A binder for this site on an AraC family ligand binding domain-containing protein from Clostridium had to solve two chemical problems at once. The surface, made mostly of loops, mixed aromatic rings that can be covered by nonpolar groups with charged and amide side chains that need polar partners when water is displaced.

Target sequence: MNKSKINYYYKDMPDKNFFVDIFEVKVNKLGATFEENWHEHLQFFYFIQGSALIRCNYKSIHVKAGDFIIVNSNELHYCESLCDNLIYYIIRVDLSFLFSSQMDSCQTKFMVPLAKNLILFKNLVRNDKDILNCADKIIEEYFSKGLDMNWL

Starting 91-residue minibinder: MSEDEEERREYLNELLGDLELDPEDRKEVIEAMLDAVENGKTPEEAYKELREYGFSDKDAFKIAGFIVSIVRQNSPEEVLDFIKDYIEENQ

Predicted starting complex, target first:
């Protein structure tokens, strides 16, 4: 059954028991890869192959393999493939879940302002080896546990 | 005109053009932008108000996202200047 994972007009909630969703997107033609949307979750794009135009808050950014995009909570975003072999990951994080499960006050001091847009990240991260290494590790761990991250 | 102002204007023209809004609906979008500047609306609040006015789910969602993006990325003075210029240009 082919189901599109591209359109997020609504807050389609991922599994409520898990604070991270990761999707691999493979696009074999030019054009929009999803419809422009916004949502509460913090989201990242990690471009693996090809090139694209990504738009955050009406501002366009040309991206290529190795580029990393941070989409702040409730930021309007859109992606358009500029090639026929685009591959990227979407990483989506539910910050509200982290507040309820963490006792570390340092994490609470930063995560609450991020969720309330009191702290905003710059959208483009380029040539930052440490961030890319972290992204690679997170993606590897996510998929190495199989299709079902619910271990109960 | 700055590059950011040009991008805002081009995006709004594309958005409103793609939606084929009549003048009354365009006025409602402008009023929603003014309200968001004055009251600091979240995207969800702006969306709900546009839905109550009569925009479809899809249209209200896109318009609310833009409104809040403009308010978040600019000072109130810059947003008000943008709205004023947009109204004058699209009489």
């Amino acid at each position: 059954m082919n189901k599109s994972k591209i359109n997020y007009y609504y807050k389609d909630m991922p599994d409520k028991n898990f604070f991270v969703d990761i999707f691999e997107v493979k696009v074999n033609k030019l054009g929009a890869t999803f419809e422009e949307n916004w949502h509460e979750h913090l989201q990242f794009f990690y471009f693996i192959q090809g090139s694209a135009l990504i738009r955050c808050n009406y501002k366009s950014i040309h991206v290529k393999a190795g580029d990393f995009i941070i989409v702040n909570s409730n930021e309007l975003h859109y992606c358009e493939s500029l090639c026929d072999n685009l591959i990227y990951y979407i990483i989506r994080v539910d910050l509200s879940f982290l507040f309820s499960s963490q006792m570390d006050s340092c994490q609470t001091k930063f995560m609450v302002p991020l969720a309330k847009n009191l702290i905003l990240f710059k959208n483009l991260v380029r040539n930052d080896k440490d961030i890319l290494n972290c992204a690679d590790k997170i993606i590897e761990e996510y998929f190495s546990k199989g299709l079902d991250m619910n271990w109960l | 005109m700055s590059e950011d102002e040009e991008e805002r204007r081009e995006y709004l023209n594309e958005l409103l053009g793609d939606l084929e809004l009549d003048p009354e609906d365009r006025k409602e979008v402008i009023e929603a932008m003014l309200d968001a500047v004055e009251n600091g609306k979240t995207p969800e609040e702006a969306y709900k108000e546009l839905r109550e006015y009569g925009f479809s789910d899809k249209d209200a969602f896109k318009i609310a996202g833009f409104i809040v993006s403009i308010v978040r990325q600019n000072s109130p003075e810059e947003v008000l200047d943008f709205i004023k210029d947009y109204i004058e240009e699209n009489q």

All structures and binding effects described here were computed, and however reasonable they look, none was measured.

In the starting model, helices 1, 3 and 4 of the binder faced the target. Binder R8, Y11, S69 and I70 gathered around target Y58, while binder P43 and F61 lay against target W38. Binder D4 and K58 formed salt bridges with target K59 and E35, respectively, and binder E44 sat near the like charge of target E40. Each mutant was built on the current lead, initially this design, and compared with it. Swaps always refer to binder positions.

The first mutant was P43->Q/F61->I. In helix 3, P43 had rested on target W38 and N74; in helix 4, F61 had touched target Y9, N37 and W38, with a backbone hydrogen bond to W38. The pair was expected to help, and it became the current lead. Q43 kept the proline's contacts and added a hydrogen bond to the backbone of target N74, something a proline side chain cannot offer. I61 preserved the bond to W38 and lay against target Y8 and W38. These changes apparently outweighed lost hydrogen bonds to target N57 and Y58, though neither swap could be credited alone.

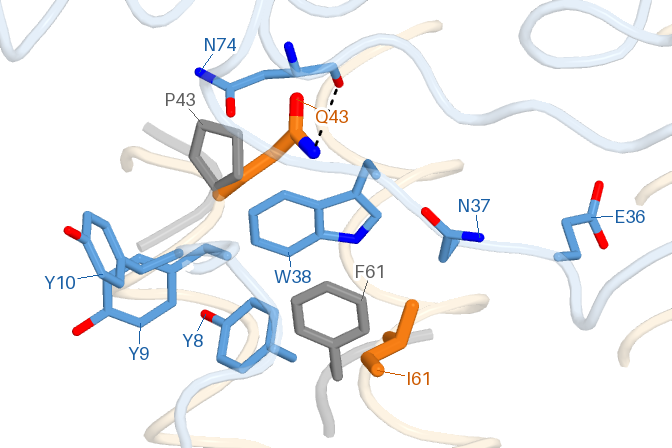
P43->Q/F61->I near target Y8, Y9, W38 and N74, with old side chains in gray, new ones in orange and target residues in blue. Only one of the repeated predictions is pictured each time, with dashes for its possible hydrogen bonds; some don't hold up in repeat predictions, and the text doesn't count them.

In E7->G/E44->W, the helix 1 glutamate had only grazed target Y58, K59 and S60, and the helix 3 glutamate had brushed target W38. The mutant was a far poorer predicted binder, and the model could not place it reliably. Glycine may have loosened helix 1, or tryptophan may have crowded W38.

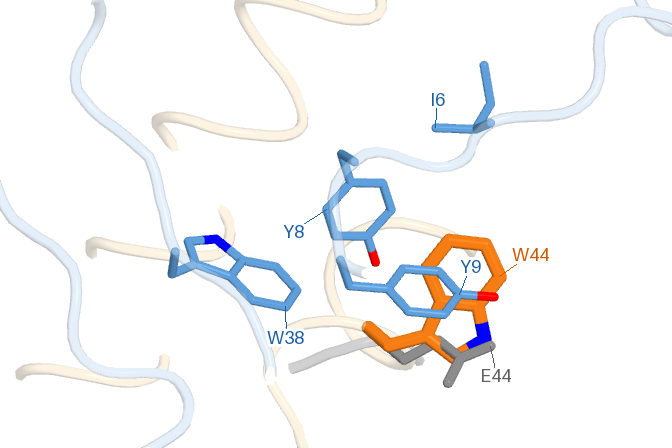
E44->W laid onto the lead's pose, near target Y8, Y9 and W38.

E7->Y/F66->I altered the same peripheral glutamate along with a helix 4 phenylalanine that lay on target Y58. This was predicted to be severely damaging. No dependable binding geometry emerged, perhaps because isoleucine could not reproduce the broad contact of one ring against another.

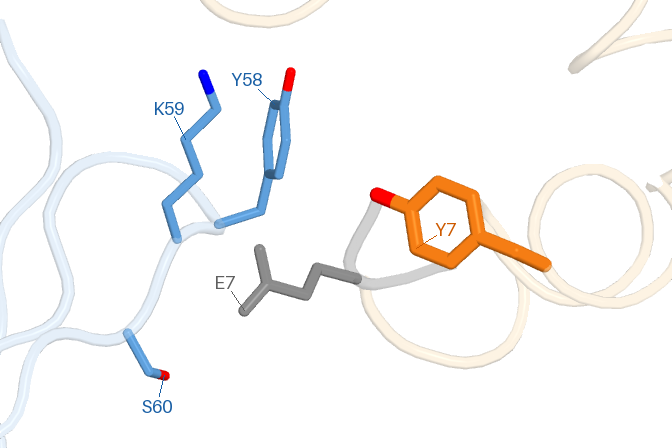
E7->Y superimposed on the lead's pose, beside target Y58, K59 and S60.

E7->Y/Q43->H combined that tyrosine with a change to the glutamine that touched target W38 and bonded to the target N74 backbone. By the model, it was much less likely to bind, and its position was uncertain. A rigid histidine might have missed the hydrogen bond, but E7->Y, shared with the preceding mutant, was equally suspect.

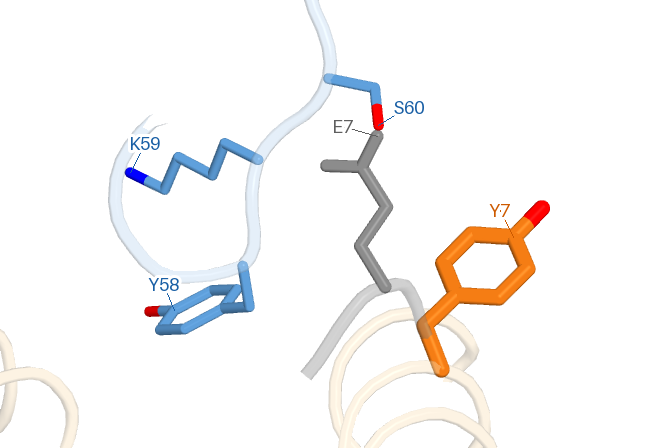
E7->Y overlaid on the lead's pose, with target Y58, K59 and S60.

Q43->P/I61->N restored the original proline and replaced the isoleucine lying against target Y8 and W38. The swaps were expected to hurt greatly, and no convincing complex formed. Proline had been compatible with the starting pose, so the likelier difficulty was a polar amide among aromatic rings, compounded by loss of the glutamine's hydrogen bond.

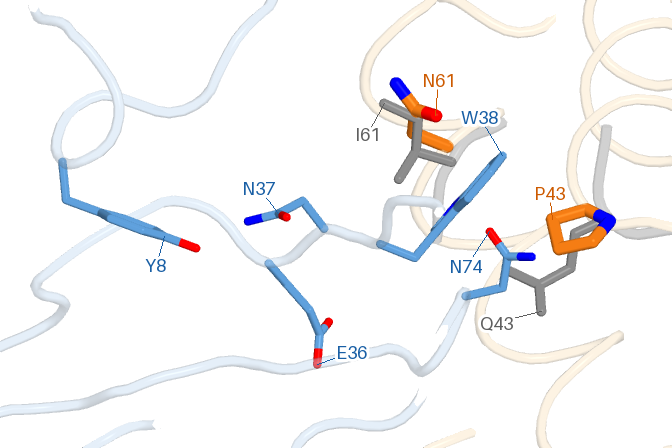
Q43->P/I61->N with target Y8, N37, W38 and N74.

Q43->Y/I70->V changed the glutamine beside target W38 and N74 and shortened a helix 4 isoleucine that touched target Y58. The result was a much poorer predicted binder with no settled placement. Tyrosine may have been too bulky for the glutamine's niche; the effect of the smaller valine could not be separated.

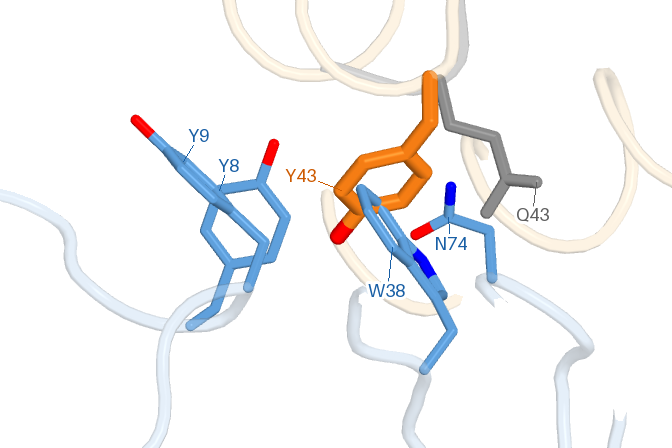
Q43->Y laid onto the lead's pose, near target W38 and N74.

Both swaps in Y47->I/R51->K fell in helix 3, where Y47 leaned on target W38 and R51 had no persistent partner. The model rated them highly damaging and left the pose unresolved. Because lysine conserved the charge at 51, removal of the aromatic ring seemed the more probable cause.

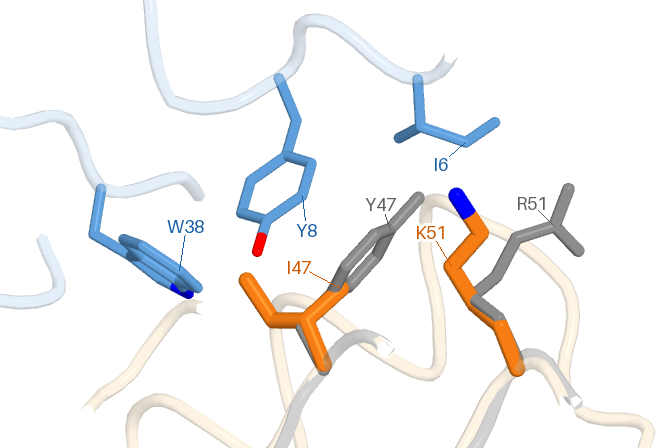
Y47->I/R51->K superimposed on the lead's pose, with target I6, Y8 and W38.

R8->L/I70->T replaced two residues that met target Y58, one from helix 1 and one from helix 4. The pair was predicted to be tolerated, with essentially no change, and the current lead was kept. L8 and T70 both still touched Y58, while binder E7 moved against it and binder N74 hydrogen-bonded to it. This ring seemed to accept varied side chains at these two positions.

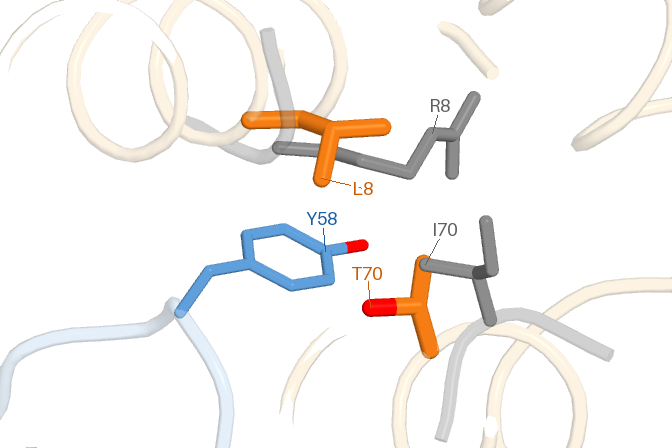
R8->L/I70->T around target Y58.

In E44->I/K58->S, the glutamate had made slight contact with target W38, and the helix 4 lysine had lain against target E35. Binding became far less likely in the model, which found no trustworthy arrangement. Serine had neither the reach nor the positive charge to complement E35, a plausible part of the loss.

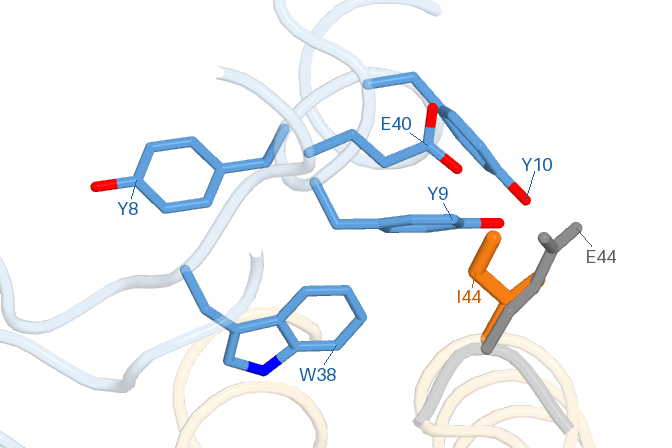
E44->I near target Y9, W38 and E40.

K58->S/S69->E again removed the lysine beside target E35, now together with a helix 4 serine that touched target N57. This was expected to hurt, though less drastically, and the pose remained doubtful. Besides the missing positive charge, a longer, acidic side chain may have fitted badly against N57.

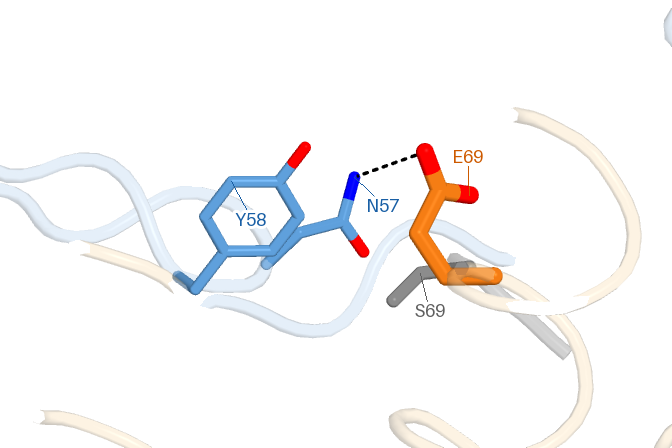
S69->E beside target N57 and Y58.

K58->Y/F66->S exchanged the binder's partners for target E35 and Y58, respectively. The combination was predicted to be very damaging, with no clear docking position. It gave up both a charge near a carboxylate and a ring against a ring, and either could have mattered.

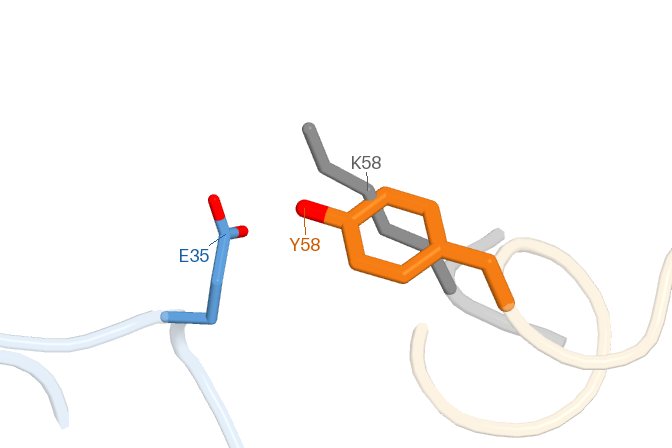
K58->Y overlaid on the lead's pose, next to target E35.

R51->F/G65->M enlarged a helix 4 glycine that just reached target W38 and L76, and replaced the arginine that lacked a regular partner. This mutant was a far poorer predicted binder and could not be positioned with confidence. Glycine may have allowed the helix to approach closely, leaving little room for methionine.

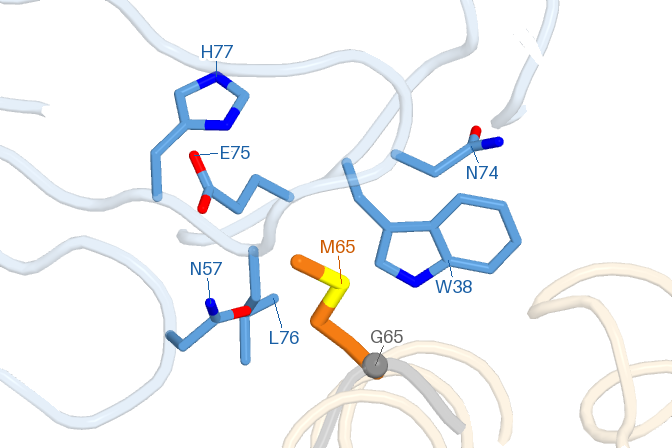
G65->M laid onto the lead's pose, among target W38, N74 and L76.

E44->S/N74->W involved two marginal contacts: binder E44 with target W38, and binder N74, in a loop, with target Y58. The swaps were expected to hurt badly, and no reliable complex was obtained. Such light contacts did not explain the result.

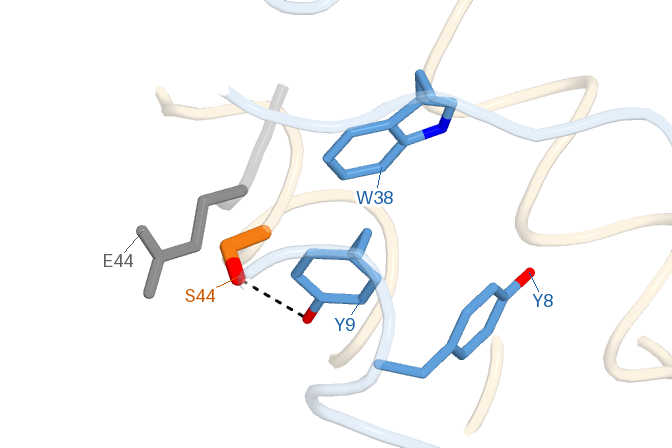
E44->S with target Y8, Y9 and W38.

E44->I/Y47->I changed both the glutamate that skimmed target W38 and the tyrosine that rested on it. By the model, binding was much less likely, and the orientation was undetermined. Both mutants lacking Y47 had now fared poorly, consistent with a need for its ring, although two β-branched residues might also have strained helix 3.

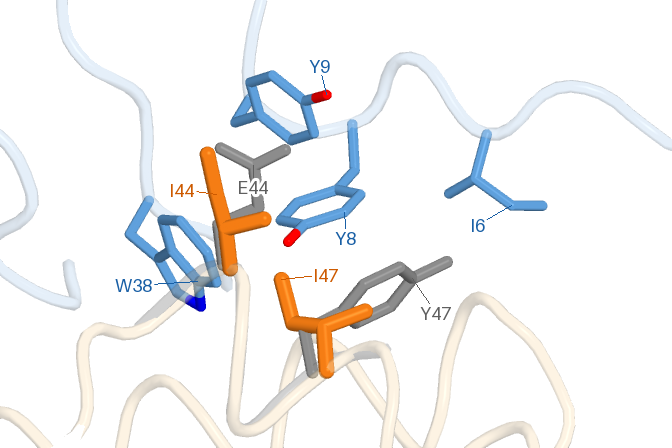
E44->I/Y47->I superimposed on the lead's pose, near target Y8, Y9 and W38.

E44->K/V68->N reversed the charge of the glutamate at the edge of target W38 and replaced a helix 4 valine with no lasting target contact. The pair was predicted to be advantageous and became the current lead. K44 lay along target Y9 and W38 and formed a salt bridge with target E40, whereas N68 hardly reached target N74. Binder S69 regained its hydrogen bond to target N57 and touched target Y58, while Q43 lost some contact with target N74. Tryptophan, isoleucine and serine at 44 had also removed the acid, so supplying a positive charge was the likely benefit, although each came with a second swap.

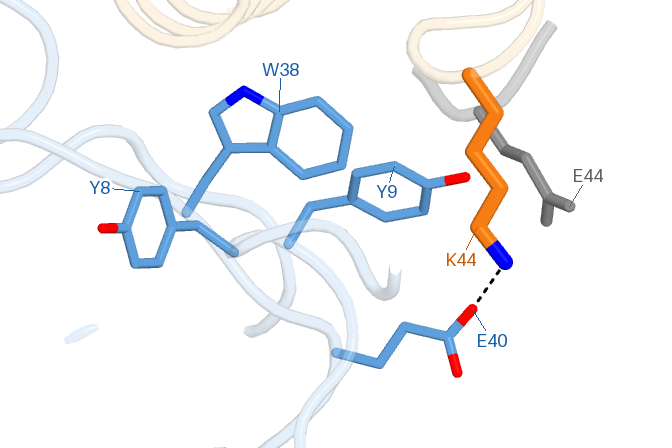
E44->K with target Y8, Y9, W38 and E40.

R8->K/K62->R conserved both charges. R8 had touched target Y58, and K62, in helix 4, had formed a salt bridge with target E35 and contacted target E36. The mutant was a better predicted binder and took over as the current lead. K8 stayed on Y58, while R62 made its salt bridge with E36, despite approaching the like charge of target R55. Binder E14 now paired with R55, and binder E7 lost contact with target K59. The rearranged charge network probably accounted for the gain, but the two swaps were not separated.

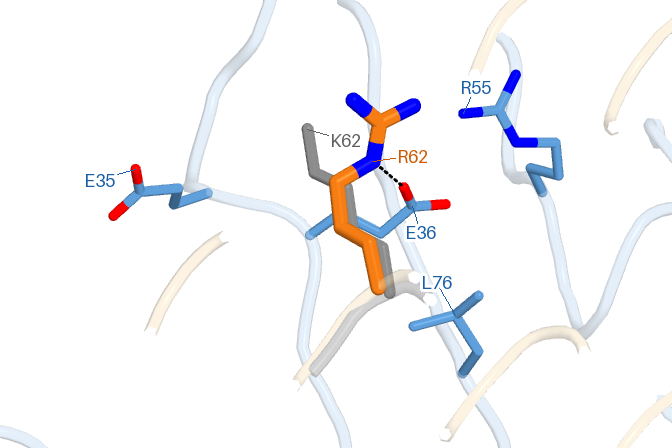
K62->R among target E35, E36, R55 and L76.

In E7->M/A64->R, the glutamate by now lay against target Y58, and the helix 4 alanine lightly touched target W38. The model judged the pair strongly damaging and gave no credible pose. Arginine may have been too large beside W38. Every replacement of E7 had also accompanied a large loss, although none was tested alone.

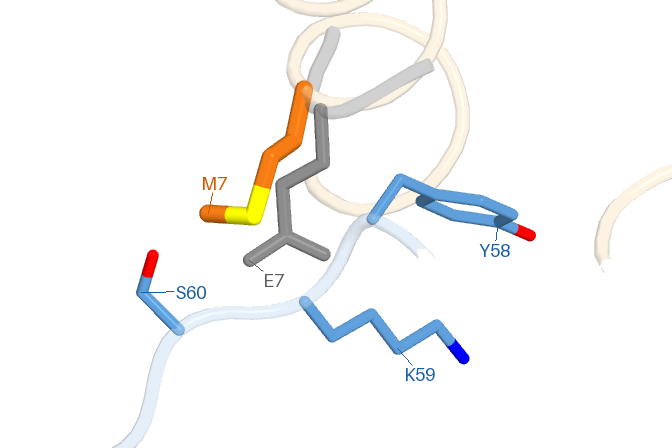
E7->M overlaid on the lead's pose, near target Y58, K59 and S60.

The best design overall therefore carried R8->K/P43->Q/E44->K/F61->I/K62->R/V68->N. It was a far better predicted binder than the starting design, with a confidently modelled interface.

Final sequence: MSEDEEEKREYLNELLGDLELDPEDRKEVIEAMLDAVENGKTQKEAYKELREYGFSDKDAIRIAGFINSIVRQNSPEEVLDFIKDYIEENQ

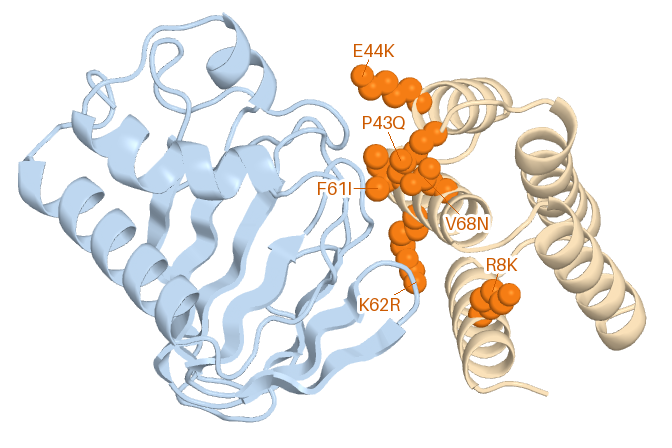
The whole final complex, with the target in pale blue, the binder in pale orange and side chains that differ from the start as orange spheres.

The predictions favored a binder that covered two aromatic patches. Around target Y8, Y9 and W38, they favored an aromatic residue at binder 47, a nonpolar one at 61, and glutamine at 43 to reach the target N74 backbone. Around target Y58, they favored keeping binder F66, E7 and a small hydrogen-bonding S69 beside target N57, with more freedom at 8 and 70. Binder Y11, never varied, also lay on this patch and bonded to target E36.

Charges were best matched at the margins: binder K44, K58 and R62 faced target E40, E35 and E36, and binder D4 and E14 faced target K59 and R55. The predictions argued against bulky residues at binder 64 and 65, a polar residue at 61, and loss of the rings at 47 and 66 or the charge at 58. Because all swaps came in pairs, each of these preferences remained an inference.